Interviewer: The target is the addiction module toxin RelE from Campylobacterota, and the binder is a nanobody, with each chain numbered sequentially from its first residue.
Target sequence: MKILYSGTFKKSAKKLSKHYKSFKKDLNLFITSLNDNPNQGTKLAQGLYKVRIKNSDNNKGKSAGYRIITYSIIEDEIFLVDIYSKSEMENISDVAIDMIVYEYKKG
Starting nanobody: QVQLVESGGGLVQPGRSLRLSCAASGYTLSNYIVAWYRQAPGKQRELVASIFRDGSTDYADSVKGRFTISRDNGKNTVYLQMNSLKPEDTAVYYCNVITSDYWGQGTQVTVSS

This is the structural model for those sequences.
Amino acid sequence: MKILYSGTFKKSAKKLSKHYKSFKKDLNLFITSLNDNPNQGTKLAQGLYKVRIKNSDNNKGKSAGYRIITYSIIEDEIFLVDIYSKSEMENISDVAIDMIVYEYKKG
Amino acid sequence: QVQLVESGGGLVQPGRSLRLSCAASGYTLSNYIVAWYRQAPGKQRELVASIFRDGSTDYADSVKGRFTISRDNGKNTVYLQMNSLKPEDTAVYYCNVITSDYWGQGTQVTVSS
Repeated sequence: MKILYSGTFKKSAKKLSKHYKSFKKDLNLFITSLNDNPNQGTKLAQGLYKVRIKNSDNNKGKSAGYRIITYSIIEDEIFLVDIYSKSEMENISDVAIDMIVYEYKKG
Repeated sequence: QVQLVESGGGLVQPGRSLRLSCAASGYTLSNYIVAWYRQAPGKQRELVASIFRDGSTDYADSVKGRFTISRDNGKNTVYLQMNSLKPEDTAVYYCNVITSDYWGQGTQVTVSS
């Protein structure tokens, strides 16, 4: 399984890793799980999924874990579009997803 | 069910022009990035031109200056104007929204003397 990361994902992950001690561990568990279950979560469109992962630092009531947007159209390849905490934003916009996927498809 | 239908292909001589159309039902195309792709026999499908929500455009290097993508929001249609056609432009041309991997039949463009 080849895993690719958008520039936006890398920036968002860097911010989250500064905010949450458990972030790298929680993300690594998800990344490892992709080898066995590449199309996890709720389907948003063909190849696009929204995956909920646990935030192990989160003891604050309804502050939900992270959301990851994944895109998979090529056999054995997954593109990580973006990641966010629900406490940071409700949803990523369709426009933002489209721009990130465009850059991926352009090469 | 969403459908995108390509039309306007044909057989033309080198140096001539064609205009392709991409008509949609079930989508409002101005809400998406819409792109034209092409696939020659034995080759992978490649992205050739894109139009963004704000009307801005982008092109593959091989077609810059010769091809123009445009959108008519009133007709919910995207066009590809192909000028100065070359034999290497011979392919089946497809349109799609950028995140979809559902493909129609496309429209054949053949550039030959």
Every structure and ranking we discuss is computed; none of it has been measured at the bench. The first variant carries two substitutions in the binder's CDR2, Ser50 to Tyr and Asp58 to Asn. How does it do?

Designer: It ranks far worse than the starting design, so the start remains the baseline. In that baseline, binder Ser50 packs against target Tyr102, while binder Asp58 hydrogen-bonds to Tyr102 and forms a salt bridge with target Lys106. With both substitutions, the model no longer places the nanobody with any confidence. Asparagine has no charge to offer Lys106, which may contribute, but the bulky tyrosine arrives at the same time and the two effects can't be separated.

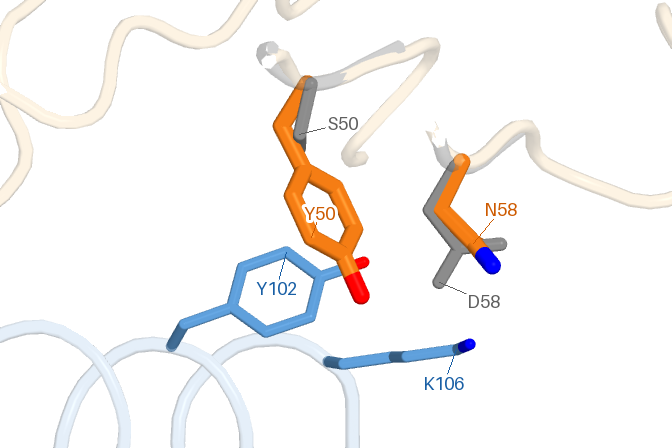
Binder substitutions Ser50 to Tyr and Asp58 to Asn, laid onto the earlier design's pose, with the old side chains gray, the new ones orange, and target residues Tyr102 and Lys106 blue. The close-ups each come from a single predicted structure, whose polar contacts are dashed; the text counts only contacts that most of the models share.

Interviewer: Next is a single substitution in CDR3, Asp101 to Ser.

Designer: This one ranks better and becomes the new baseline. Asp101 of the binder only packs against target Ile73, a greasy loop residue that gives a negative charge nothing to pair with. Ser101 packs on target Tyr71, its side chain hydrogen-bonds to the backbone of target Ser72, and the backbones of Ser101 and target Gln46 bond to each other. Elsewhere, binder Tyr37 gains a hydrogen bond to target Lys105, while Thr99 and Ser100 lose backbone bonds. A small, neutral, polar residue probably suits this spot better than a charged one.

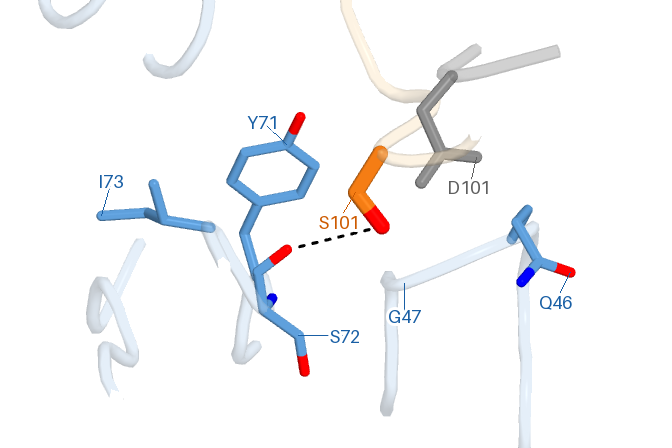
Binder substitution Asp101 to Ser beside target residues Gln46, Gly47, Tyr71, Ser72 and Ile73.

Interviewer: With Ser101 in place, the next variant has Ile33 to Leu in CDR1 and Ser50 to Gly in CDR2.

Designer: It ranks about the same, and the baseline stays put. Leu33 packs on target Asp98 and Tyr102 just as Ile33 does. At position 50, serine makes only marginal contact with Tyr102, and so does glycine. Binder Asp58 picks up packing on Tyr102, and Ser100 gains a backbone hydrogen bond to target Lys105, without a visible payoff in the ranking. Leucine and isoleucine are similar in size and greasiness, which may be why the swap at 33 passes quietly.

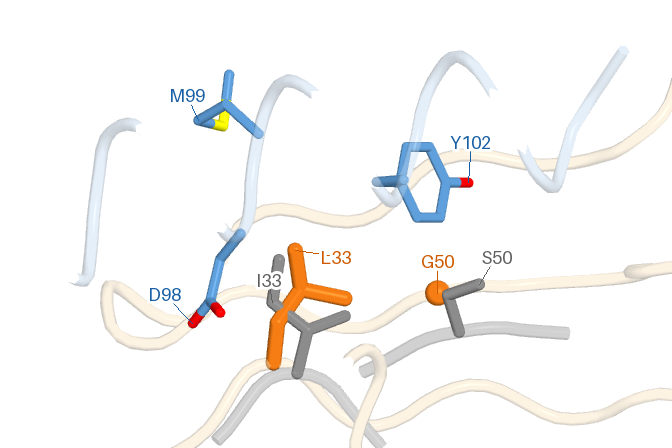
Binder substitutions Ile33 to Leu and Ser50 to Gly near target residues Asp98, Met99 and Tyr102.

Interviewer: Now Ile33 to Leu again, this time with Thr99 to Ile in CDR3.

Designer: That ranks far worse, and the baseline holds. Thr99 of the binder packs on target Asp98 and Val101, and Ile33 sits against Asp98 and Tyr102. In the variant, neither new residue has a dependable placement. Leu33 was harmless alongside Gly50, so suspicion leans toward Ile99, perhaps because a bulkier, greasier side chain is awkward next to charged Asp98. The pairing itself could also be at fault.

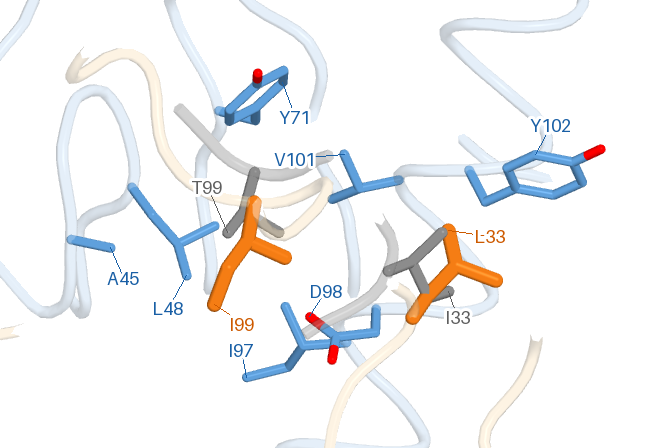
Binder substitutions Thr99 to Ile and Ile33 to Leu, with target residues Ala45, Leu48, Tyr71, Ile97, Asp98, Val101 and Tyr102.

Interviewer: What about Ser50 to Leu in CDR2 together with Tyr102 to Glu in CDR3?

Designer: Far worse again, with no change of baseline. Note that both chains have a Tyr102. The binder's packs on target Gln46, while binder Ser50 only grazes the target's Tyr102. Once both substitutions are in, the predicted complex loses its reliable arrangement. Leucine is much larger than serine and may crowd a space that has so far held only small residues comfortably, but the new charge at binder position 102 is an equally open suspect.

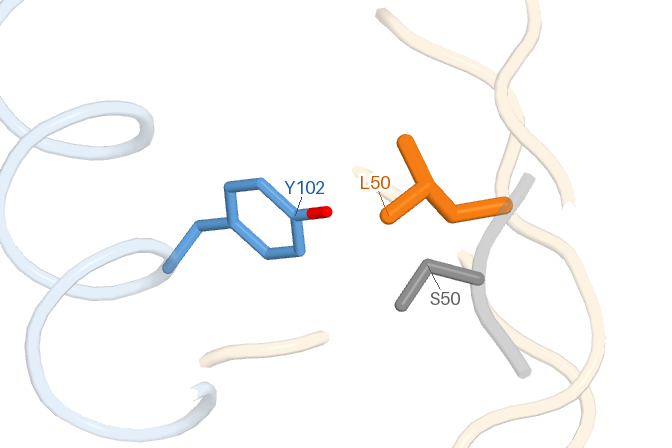
Binder substitution Ser50 to Leu beside target residue Tyr102.

Interviewer: Then Ser50 to Gly, with nothing else changed?

Designer: It ranks about the same, so the baseline keeps its serine. Glycine, like serine, makes only slight contact with target Tyr102. Around it, binder Leu47 packs on target Lys105 and Asp58 packs on Tyr102, while Tyr37 loses its hydrogen bond to Lys105 and Ser101 loses its packing on Tyr71. Those gains and losses seem to offset each other. The serine side chain was doing little, which would explain why removing it costs little.

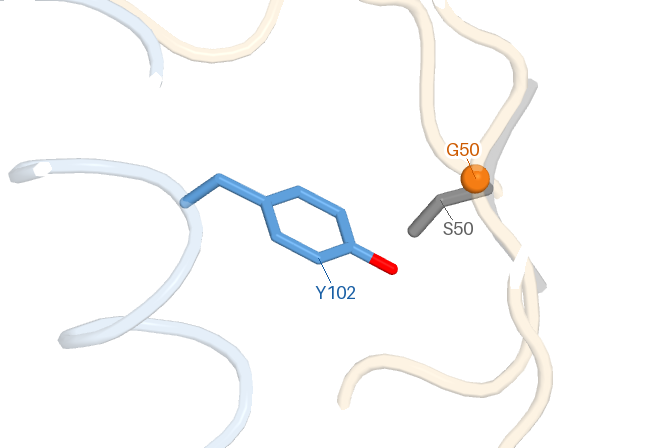
Binder substitution Ser50 to Gly beside target residue Tyr102.

Interviewer: Staying in CDR2, Arg53 to Leu.

Designer: This single substitution ranks far worse, and it isn't kept. In the baseline, binder Arg53 packs on target Val95 and forms a salt bridge with target Asp98, both on the helix that runs through the center of the site. Leucine could still offer a greasy surface to Val95, but it has no charge for Asp98, and the model can't commit to a pose. Losing that charge pairing is the likeliest reason.

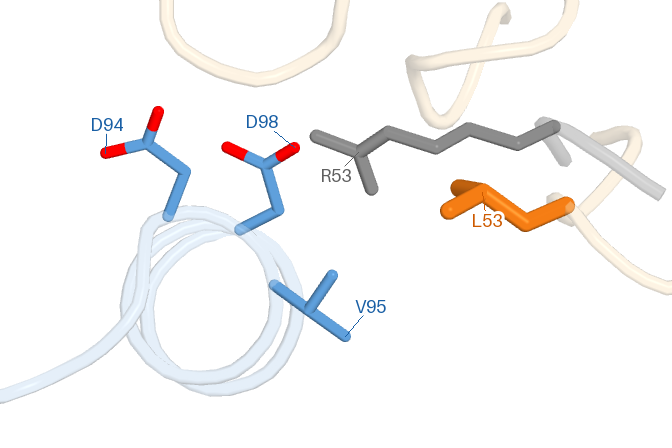
Binder substitution Arg53 to Leu, with target residues Asp94, Val95 and Asp98.

Interviewer: Next, Phe52 to His in CDR2 along with Ser100 to Pro in CDR3.

Designer: The pair ranks far worse, leaving the baseline alone. Binder Phe52 packs on target Met99 and Tyr102, and binder Ser100 uses its backbone to hydrogen-bond with target Tyr71. Neither replacement is placed with confidence. Proline stiffens the backbone at exactly the point where the backbone makes the contact, which may hurt, though histidine is also smaller and more polar than phenylalanine. Nothing here tells the two apart.

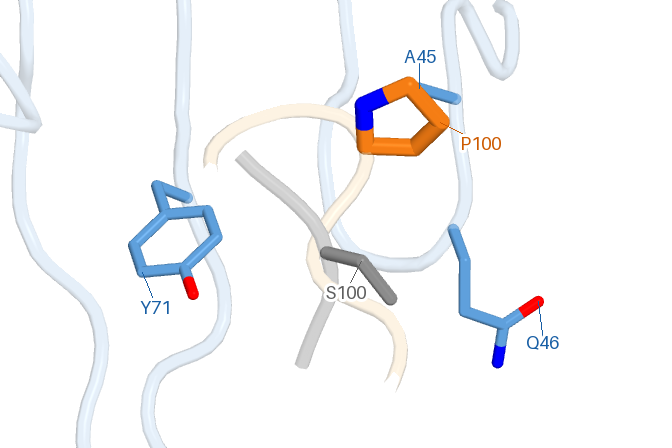
Binder substitution Ser100 to Pro, laid onto the earlier design's pose, with target residues Ala45, Gln46 and Tyr71.

Interviewer: A subtler one in CDR3: Ile98 to Leu.

Designer: Subtle on paper, yet it ranks far worse, and Ile98 stays in the baseline. That isoleucine packs on target Asp98, Val101, Tyr102 and Lys105, and its backbone hydrogen-bonds to Lys105. Leucine has the same number of atoms and similar greasiness but branches at a different point, so shape is the plausible issue. With no trustworthy pose for the variant, the contacts can't confirm that.

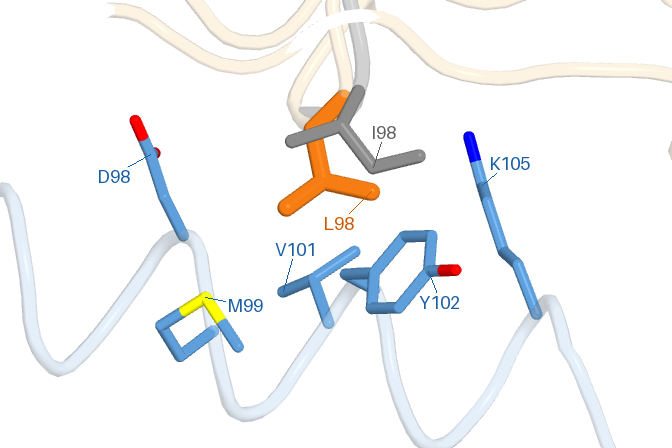
Binder substitution Ile98 to Leu, laid onto the earlier design's pose, with target residues Asp98, Met99, Val101, Tyr102 and Lys105.

Interviewer: And Ser100 to Gly with Tyr102 to Phe, both in CDR3?

Designer: Also far worse, so the baseline is unchanged. Binder Ser100 contributes a backbone hydrogen bond to target Tyr71, and binder Tyr102 packs on target Gln46. Phenylalanine keeps the aromatic ring, and glycine still has a backbone, yet the predicted complex falls apart. Glycine's extra flexibility may loosen the loop, but the two substitutions are not separated.

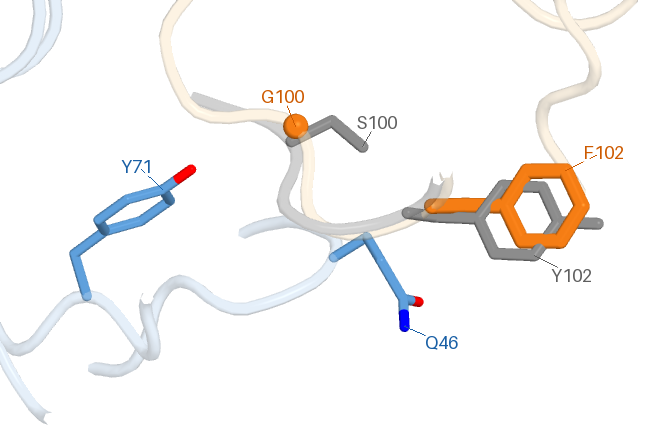
Binder substitutions Ser100 to Gly and Tyr102 to Phe, laid onto the earlier design's pose, with target residues Gln46 and Tyr71.

Interviewer: Here Ser50 to Gly returns, joined by Ser101 to Ile.

Designer: The variant ranks better, and both substitutions move into the baseline. Ile101 gives up the hydrogen bonds Ser101 made to target Gln46 and Ser72, and packs on Gln46 and Tyr71 instead. Binder Ile33 regains packing on target Met99, and Asp58 packs on target Tyr102. Gly50 made no real difference by itself against this same baseline, so Ile101 probably accounts for most of the gain, its greasy surface suiting the ring of Tyr71.

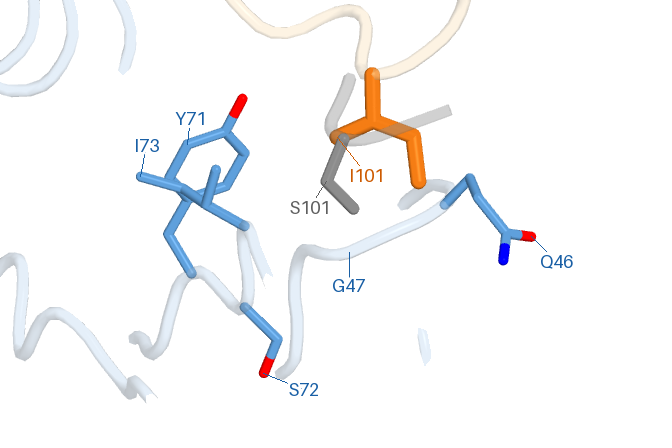
Binder substitution Ser101 to Ile, with target residues Gln46, Gly47, Tyr71, Ser72 and Ile73.

Interviewer: Ile98 to Leu comes up once more, now on this new baseline.

Designer: It ranks worse, though not as drastically as before, and the baseline keeps Ile98. This time there is a usable pose, and Leu98 retains every contact isoleucine had, including the backbone hydrogen bond to target Lys105. The losses lie elsewhere: Ile33 no longer packs on target Met99 or Tyr102, and Arg53 no longer packs on Val95. Leucine's different shape may shift the nanobody slightly, at its neighbors' expense.

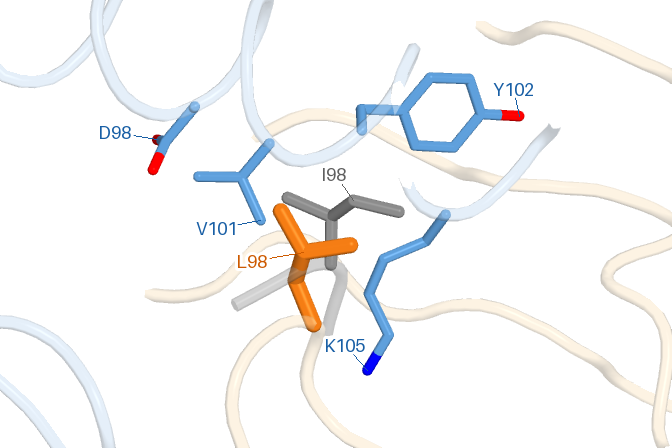
Binder substitution Ile98 to Leu, with target residues Asp98, Val101, Tyr102 and Lys105.

Interviewer: Then Ile33 to Val in CDR1 with Tyr59 to Trp in CDR2.

Designer: There is little to choose between them: the variant ranks about the same, and the baseline stands. Val33, being smaller, keeps only the packing on target Asp98 and loses Met99 and Tyr102. Trp59 adds a backbone hydrogen bond to target Lys106, where Tyr59 had hardly any contact. The loss and the gain may cancel out, but the pair doesn't show what each is worth.

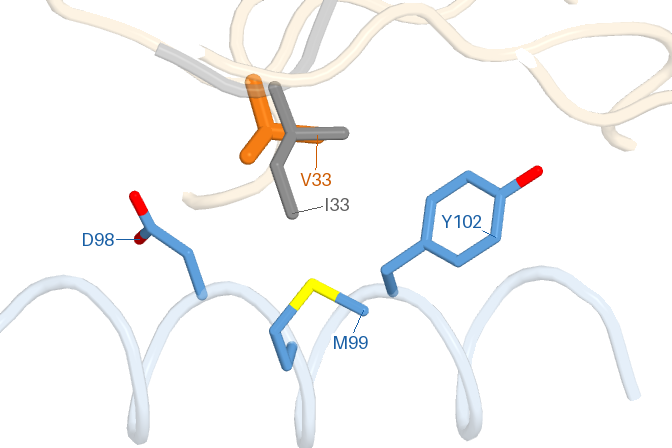
Binder substitution Ile33 to Val, with target residues Asp98, Met99 and Tyr102.

Interviewer: Thr99 to Ile is back, now paired with Tyr102 to Thr in CDR3.

Designer: It ranks better, and both substitutions join the baseline. Ile99 packs on target Leu48 and Val101, as Thr99 did, adds packing on Tyr71, and keeps the backbone hydrogen bond to Tyr71. Binder Thr102 nearly lets go of target Gln46. Greasy Ile99 against greasy neighbors is a reasonable explanation, though the credit belongs to the pair. The earlier variant with Ile99 did badly on a different baseline and with Leu33 beside it, so the effect seems to depend on context.

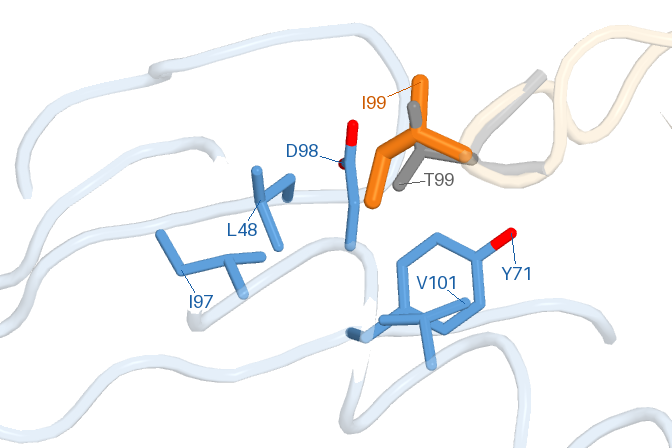
Binder substitution Thr99 to Ile, with target residues Leu48, Tyr71, Ile97, Asp98 and Val101.

Interviewer: Two in CDR1 now, Thr28 to Ile and Ile33 to Leu.

Designer: The ranking is about the same, and neither is adopted. Position 28 has no stable contact with the target before or after. Leu33 holds on to target Asp98 and Tyr102 but drops Met99, and binder Phe52 loses Met99 too, while Tyr37 gains packing on Lys105. As before, leucine seems close enough to isoleucine at 33 to pass.

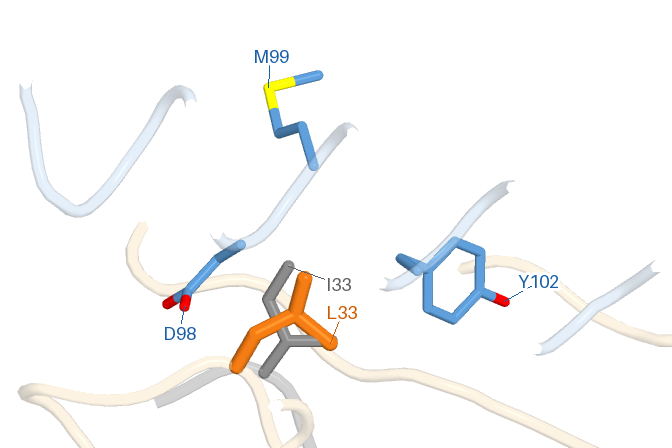
Binder substitution Ile33 to Leu, with target residues Asp98, Met99 and Tyr102.

Interviewer: And Gly50 to Phe with Arg53 to Tyr, both in CDR2?

Designer: Far worse, so the baseline survives. The pose is readable here. Phe50 does pack on target Tyr102, and Tyr53 packs on Val95 and Asp98 and hydrogen-bonds to Asp98. But Arg53's salt bridge with Asp98 is gone, binder Asp58 loses both its salt bridge with Lys106 and its packing on Tyr102, and Leu47 also leaves Tyr102. Bulky Phe50 may be displacing those neighbors, although the two substitutions can't be judged separately.

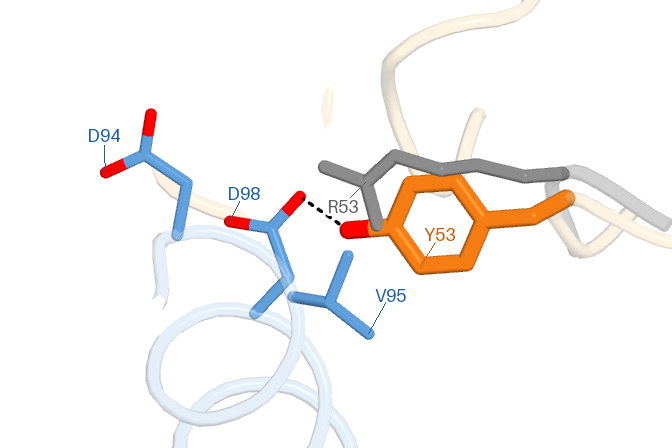
Binder substitution Arg53 to Tyr, with target residues Asp94, Val95 and Asp98.

Interviewer: So which design comes out on top overall?

Designer: The baseline with Gly50, Ile99, Ile101 and Thr102. It ranks far better than the starting nanobody, and its predicted interface is moderately confident.
Best design: QVQLVESGGGLVQPGRSLRLSCAASGYTLSNYIVAWYRQAPGKQRELVAGIFRDGSTDYADSVKGRFTISRDNGKNTVYLQMNSLKPEDTAVYYCNVIISITWGQGTQVTVSS

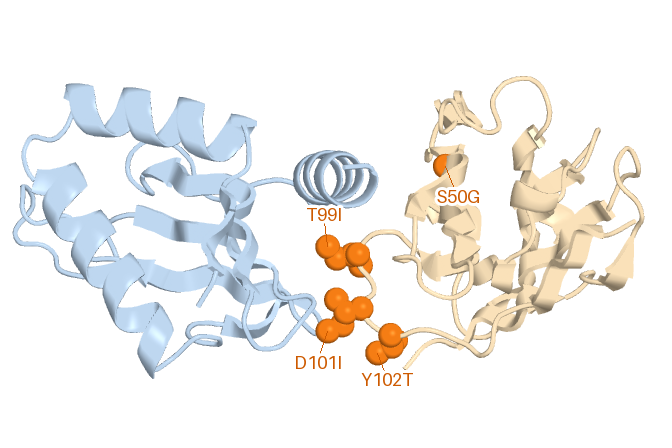
The whole final complex, with the target in pale blue, the binder in pale orange, and the side chains that differ from the start as orange spheres.

Interviewer: What does this target want from a binder?

Designer: The predictions favor a greasy CDR3 with charges placed only where the target can answer them. Binder position 98 wants isoleucine: leucine ranks lower both times it is tried alone. Position 101 does poorly with aspartate, better with serine, and apparently better still with isoleucine, beside target Tyr71. Isoleucine at 99 suits target Leu48, Tyr71 and Val101 in the best design, but it failed in an earlier pairing, so it needs the right surroundings.

In CDR2, keep Arg53 for target Asp98; leucine alone there is damaging, and tyrosine appears only in a failing pair. Asp58 facing Lys106 and Phe52 facing Met99 and Tyr102 look worth keeping, though each was tested only alongside another substitution. Position 50 should stay small: serine and glycine are interchangeable, while tyrosine, leucine and phenylalanine all occur in variants that rank far worse, always with a partner.

Position 33 is forgiving among isoleucine, leucine and valine. Ser100 works through its backbone, so glycine and proline are risky, again on paired evidence. Binder position 102 tolerates threonine, so its original tyrosine isn't essential. What to avoid is bulk at 50, an unpaired negative charge at 101, and the loss of the positive charge at 53.